The target is a helix-turn-helix transcriptional regulator from Bacteroidales.

Target sequence: MCLYTPAIGSERSVIVNPVTSKTIYIDDIDSNNILSDREKEILKMIDLGFSSKEISANLNISIFTVSRHRQNILEKLQAKNSLQACCTAKSLKIL

Starting minibinder sequence: SPEIELSASLVSRLRRALRAGRPESEVTRVLVGEFRRQVDASDEDLREAAESTARVLARDPGARRVIVLSSSGNVFNIRLNPDGPPPHN

Modelled complex:
């Protein structure tokens, strides 16, 4: 875990997962860099209630690719499921 | 997902208590009481959120927000903002 020195006036967020005991430190300046543009797009669709099949069709990518992106999103946000990931992203103002 | 806001005075008081050597468990107990006043959540979720917040207060004096990913799958967004709520009243 790298220590992070926030810029003056920025809001520092700490994500705590008590199950894994992992902690992530996020400066507001860096919050938009946590997820790739594609990952943000997929997470927005999940938040709107789209299934992986619908995401696959909408973005013209394989269901396997959608599944991989969903797993990457969960790992990056330390979330155990998509609902937790959406809530975390909203708390970070990524969504 | 539940959203909690801790006042500047409470955050300062709890941080001072931790610096003075009071145990994290005492701070956790205070936080459970405060969180219960603000959100309707299970005792387990409140305890996890409070324990996580107490740990952050003890270790990170610069933290302004704690996001707790509870074991039940809930997400607690806890603001440690000493400036208080937005001016929308």

All structures and binding outcomes here are computed rather than measured, so experiments might tell a different story.

Is p.Glu48Tyr, in the binder's third helix, harmful or helpful? Harmful to predicted binding, apparently. Glu48 rests against the target's Pro18, and with tyrosine there the binder cannot be placed reliably on the target. The ring may be too bulky for this spot, though we have no new contacts to check that against. The starting design remains the parent, the best design so far, on which the next trial builds.

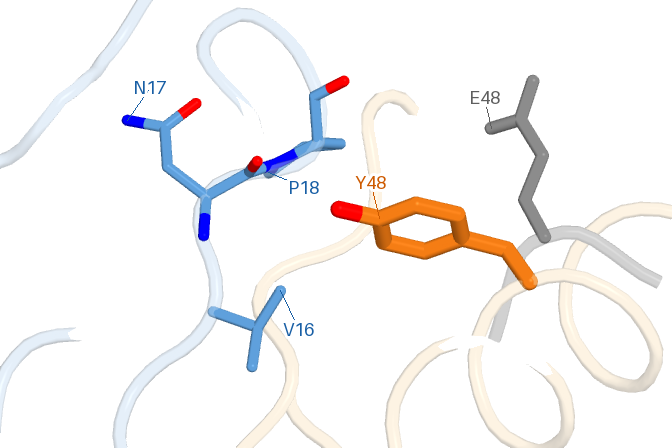
The change p.Glu48Tyr near target Val16, Asn17 and Pro18, with the old side chain gray, the new one orange and target residues blue. Here and below, any dashes link polar atoms that lie close in one sampled model; the text follows the consensus of the predictions, so the two can differ.

Hypothetically, would p.Arg55Glu, p.Arg65Val, p.Leu69Asp and p.Arg79Met together make this binder worse at binding the target or better? Worse, by prediction. In the parent, Arg55 and Arg79 only graze the target, Arg65 forms a salt bridge with target Glu11, and Leu69 nestles among target Ile15, Asn17, Gln78 and Gln84. The variant has no dependable bound structure. Burying a charge at position 69 could be costly, but no one change can be blamed, and all are dropped.

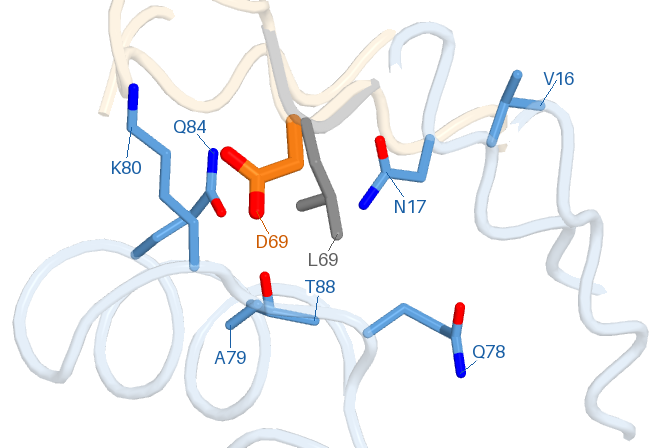
The change p.Leu69Asp, laid onto the parent's pose, with target Val16, Asn17, Gln78, Gln84 and Thr88.

Can you tell me whether binding gets worse or better with p.Ser52Val, p.Arg65His, p.Ile67Glu and p.Asn77Tyr? Worse, most likely, says the prediction. The parent's Ile67, in the second strand, makes backbone hydrogen bonds with target Val14 and Val16 while its side chain meets target Ile15, Ser91 and Leu92. Glutamate would plausibly suit that largely hydrophobic patch poorly. However, the other altered positions also touch the target, and the variant's placement is uncertain, so the cause stays open.

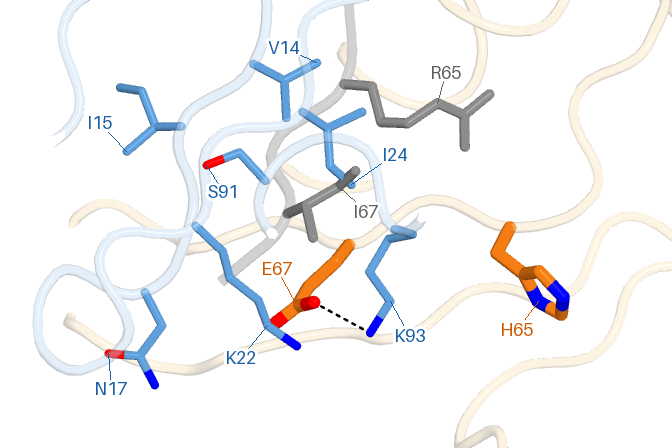
The changes p.Ile67Glu and p.Arg65His, with target residues including Val14, Ile15, Ser91 and Lys93.

True or false: p.Asn77His alone would cost the binder some of its binding. True, binding is predicted to fall. Asn77, in the binder's third strand, touches target Ser91 and hydrogen-bonds to it. With histidine, no convincing complex emerges. Histidine can form hydrogen bonds too, so its larger, more rigid shape may be the difficulty. We keep the starting design.

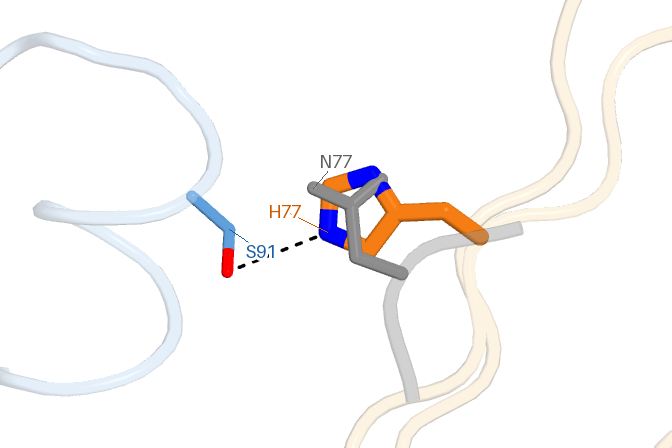
The change p.Asn77His beside target Ser91.

I would be grateful to learn whether the p.Val56Glu variant is expected to keep, gain or lose binding. Likely to keep it, at about the parent's predicted level. Val56, in the binder's third helix, leans on target Val14, and glutamate reaches both Val14 and Val16. Its methylene groups probably stand in for valine while the charged tip stays in water. With no clear gain, valine stays.

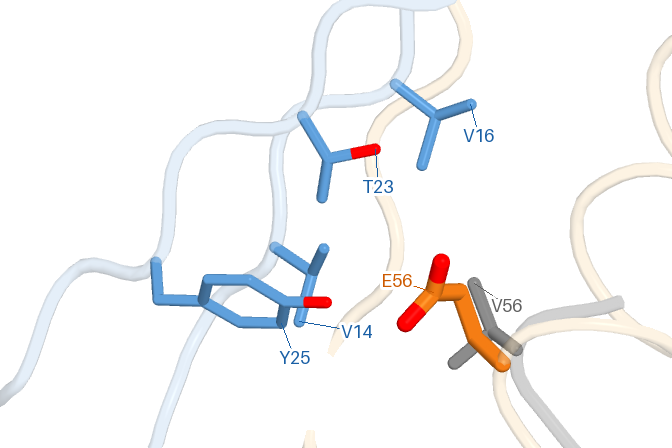
The change p.Val56Glu with target Val14, Val16, Thr23 and Tyr25.

Is p.Arg65Gln, in the binder's second strand, harmful or helpful? Helpful, apparently, and by a large predicted margin. Arginine pairs with target Glu11 but also lies near the positive charge of target Lys93. Glutamine gives up the salt bridge, preserves the backbone bonds to target Arg12 and Val14, and adds hydrogen bonds to target Ser13 and the backbone of Ser91. The binder's Asp60 also settles against target Arg12. A neutral amide seems to satisfy the local polar groups without charge repulsion. This variant becomes the parent.

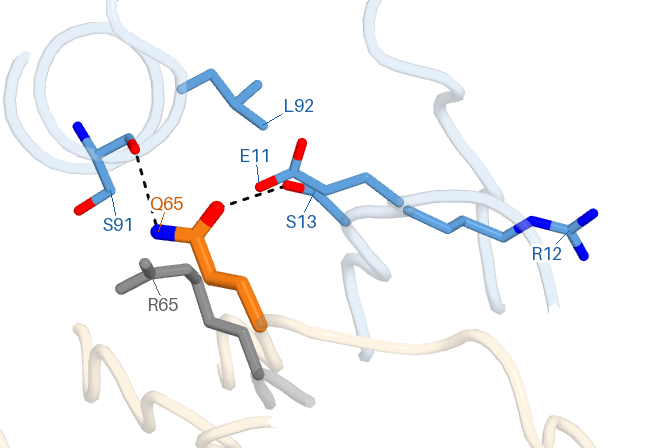
The change p.Arg65Gln with target Glu11, Arg12, Ser13, Ser91 and Leu92.

Hypothetically, would p.Val68Phe make the binder worse or better at binding? Far worse, as modelled. Val68 lies in the binder strand that pairs with the target, and touches target Pro18. Phenylalanine leaves the binder without a trustworthy docked position. Small, beta-branched valine favors a strand, and a large ring might pry the paired strands apart. Valine is retained.

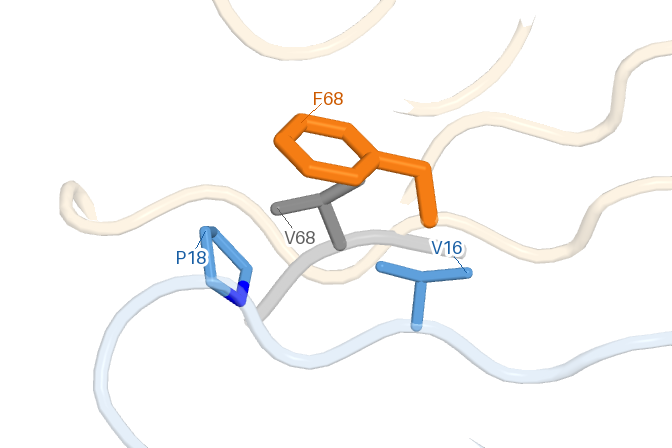
The change p.Val68Phe beside target Val16 and Pro18.

Can you tell me, please, whether binding gets worse or better with p.Leu69Asn? Better, most likely, with a large computed gain. Leucine, in the binder's second strand, contacts target Ile15, Asn17, Gln78 and Gln84, but its side chain cannot hydrogen-bond. Asparagine keeps the Gln84 contact and the backbone bond to target Val16, and adds hydrogen bonds to target Thr88 and the backbones of Leu77 and Gln78. The pocket appears to reward polar partners more than hydrophobic filling. Asn69 joins Gln65 in the new parent.

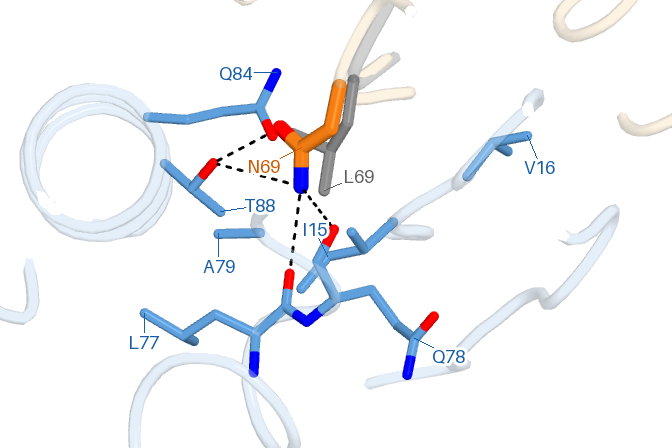
The change p.Leu69Asn amid target residues including Leu77, Gln78, Gln84 and Thr88.

True or false: p.Leu57Met would cost the binder some binding. False; predicted binding is about the same. This position in the binder's third helix makes no lasting contact with the target as either leucine or methionine. Exchanging similar hydrophobic side chains there presumably leaves the interface alone, and the parent stands.

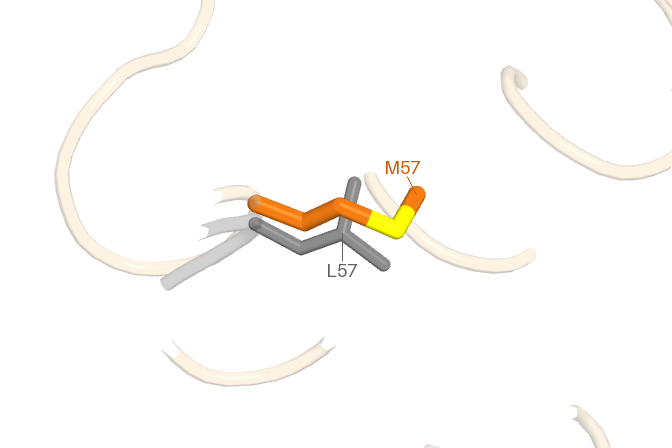
The change p.Leu57Met, with no target residue near enough to draw.

Would you expect a variant combining p.Leu14Ala, p.Leu57Met, p.Arg59Gly and p.Ser71Ala to keep, gain or lose binding? Likely to gain it, according to the prediction. Binder position 14, in the first helix, and positions 57 and 59, in the third, have no persistent target contact before or after. Loop residue 71 bonds to target Lys80 through its backbone, which alanine does as serine did. The contacts do not explain the gain, and no single change can claim it. All four pass into the parent.

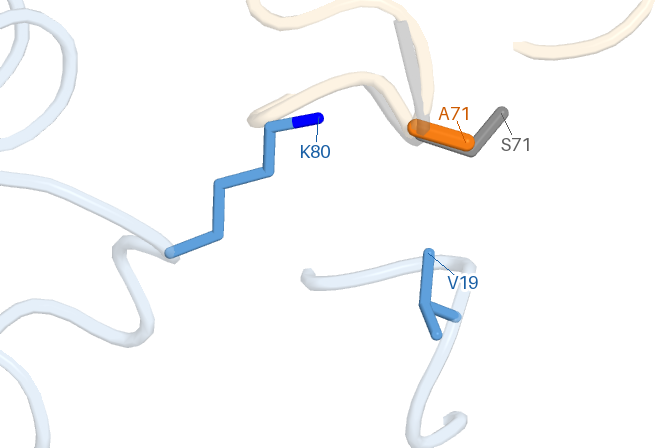
The change p.Ser71Ala with target Val19 and Lys80.

Is p.Asp60Thr harmful or helpful? Neither, apparently, for computed binding. Asp60, in a binder loop, forms a salt bridge with target Arg12 and touches target Tyr25. Threonine keeps only the Tyr25 contact. Meanwhile binder Arg64 loses its salt bridge with target Glu11, and binder Ile67 gains contact with target Ile15. These charge pairs may contribute little, or the new packing may offset their loss. Aspartate stays.

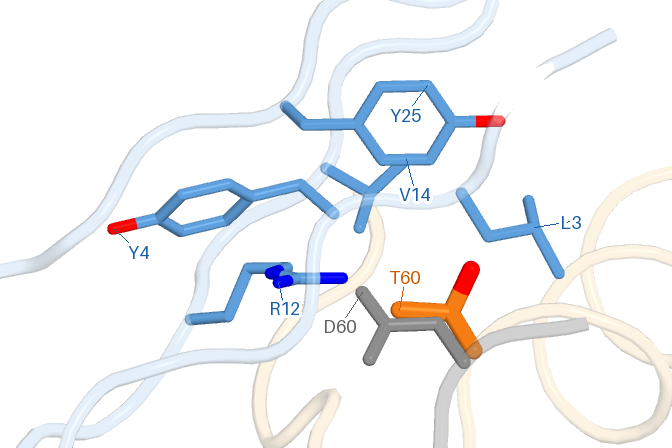
The change p.Asp60Thr with target residues including Arg12, Val14 and Tyr25.

Suppose we make p.Arg37Asp, p.Gln65Arg, p.Ala71Ser and p.Pro82Asp together: would binding be worse or better? Far worse, in the prediction. Binder positions 37 and 82 have no stable hold on the target either way, and residue 71 keeps its backbone bond to target Lys80. Arg65, however, lacks glutamine's hydrogen bonds to target Ser13 and Ser91. Since the opposite change helped so much alone, this reversal is the leading suspect, though the others may contribute. None is kept.

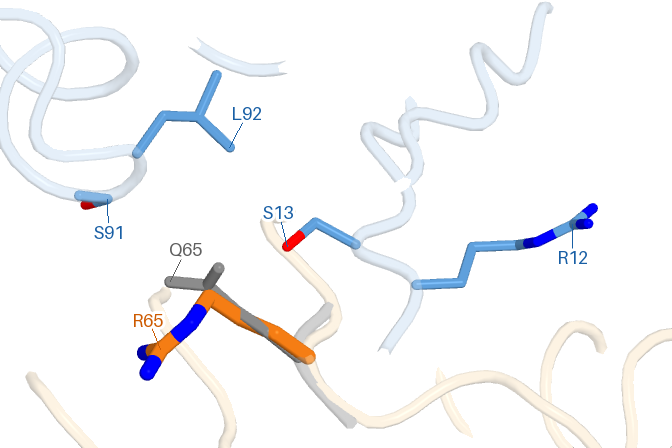
The change p.Gln65Arg with target Arg12, Ser13, Ser91 and Leu92.

Can you tell me whether binding gets worse or better with p.Arg55Lys, p.Gln65Arg, p.Ser70Thr and p.Ala71Ser? Most likely far worse, as computed. Binder residue 55 has no consistent target contact, and residues 70 and 71 keep their backbone bonds. Arg65 gains a salt bridge with target Glu11 as binder Arg64 loses its own, and glutamine's bonds to target Ser13 and Ser91 vanish again. Binder Ile67 now touches target Ile15, and binder Asn77 bonds to target Ser91, seemingly without making up the loss. Position 65 is again suspect, although both this variant and the previous one also restore Ser71. The parent is unchanged.

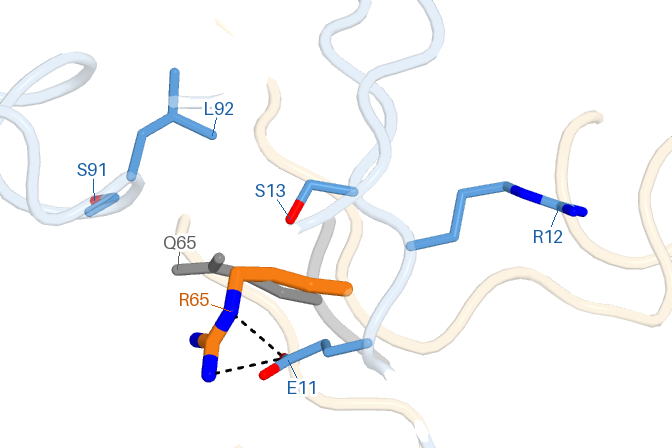
The change p.Gln65Arg with target Glu11, Arg12, Ser13, Ser91 and Leu92.

True or false: p.Asn77Phe would cost the binder some of its binding. True, and the predicted loss is large. The ring keeps asparagine's contact with target Ser91 and also reaches target Cys87, while binder Arg64 and Ile67 pick up contacts with target Arg12 and Ile15, respectively. But Ser91 loses its hydrogen bond from binder Gln65 and its contact with Ile67. Bulk at position 77 probably disturbs these neighbors, which would fit the histidine result too. Asparagine stays.

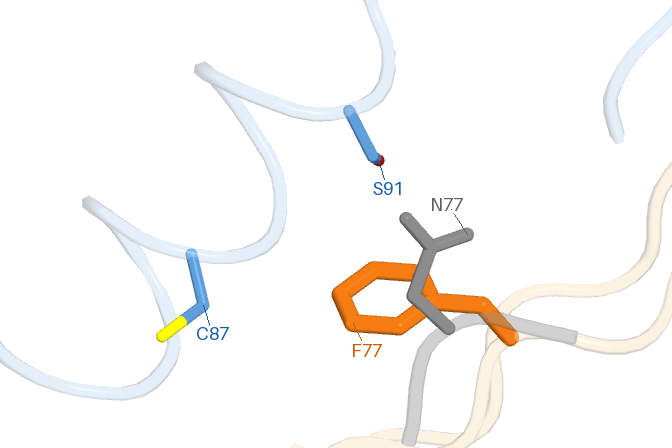
The change p.Asn77Phe beside target Cys87 and Ser91.

I would be glad to hear whether p.Asn69Tyr should keep, gain or lose binding. Likely to lose it, the prediction says. Tyrosine still hydrogen-bonds to target Thr88 and the Leu77 backbone, and it touches more of the pocket, including target Ile15, Asn17 and Ala79. Yet the bond to target Gln78 goes, as do the backbone bonds from binder Ser70 and Asn74 to target Gln84 and from binder Ala71 to target Lys80. The ring seems to fit at the expense of the adjoining turn, and it is not adopted.

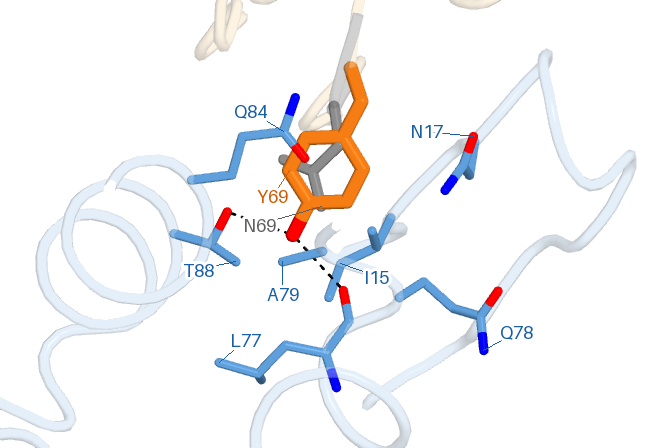
The change p.Asn69Tyr amid target Ile15, Asn17, Leu77, Gln78, Ala79, Gln84 and Thr88.

Is p.Asn69Leu harmful or helpful in the present parent? Harmful, apparently, with a steep drop in modelled binding. Leucine recovers its contacts with target Ile15 and Asn17 but forfeits the hydrogen bonds to target Leu77, Gln78 and Thr88. Binder Asn74 also loses its bond to target Gln84. Tyrosine kept part of that polar network and suffered less, which supports the inference that hydrogen bonding matters most here. Asparagine is retained.

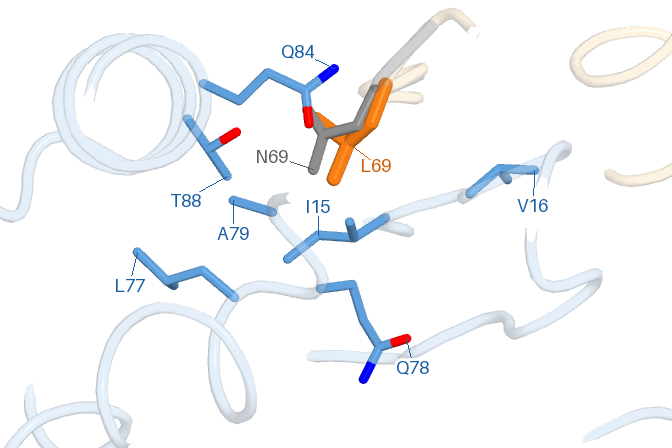
The change p.Asn69Leu amid target residues including Ile15, Leu77, Gln78, Gln84 and Thr88.

The best design overall carries p.Leu14Ala, p.Leu57Met, p.Arg59Gly, p.Arg65Gln, p.Leu69Asn and p.Ser71Ala. It is predicted to bind far better than the starting design, with a confidently modelled interface.

Final sequence: SPEIELSASLVSRARRALRAGRPESEVTRVLVGEFRRQVDASDEDLREAAESTARVMAGDPGARQVIVNSASGNVFNIRLNPDGPPPHN

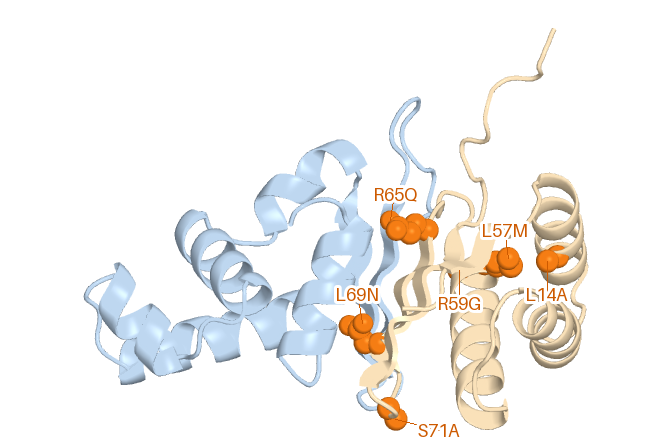
The whole final complex, with the target pale blue, the binder pale orange and side chains that differ from the start as orange spheres.

So what does this target want from a binder? The predictions favor a strand, binder residues 65 to 69, whose backbone pairs with target Val14 and Val16, with a neutral amide at each end. Gln65 bonds to target Ser13 and Ser91, and Asn69 to target Leu77, Gln78 and Thr88. Between them, hydrophobic Ile67 meets target Thr88, Ser91 and Leu92, and compact Val68 meets target Pro18. The following turn holds target Lys80 and Gln84 through its backbone, and a small asparagine at binder position 77 appears to leave room around target Ser91.

Binder positions 56, 57 and 60 each tolerate the substitution tried. The predictions disfavor aromatic rings at binder positions 48, 68, 69 and 77, arginine at 65 and leucine at 69. Acidic residues at 67 and 69 also look risky, though they appear only alongside other changes. Above all, the predictions favor well-placed hydrogen bonds from modest side chains over added bulk or salt bridges.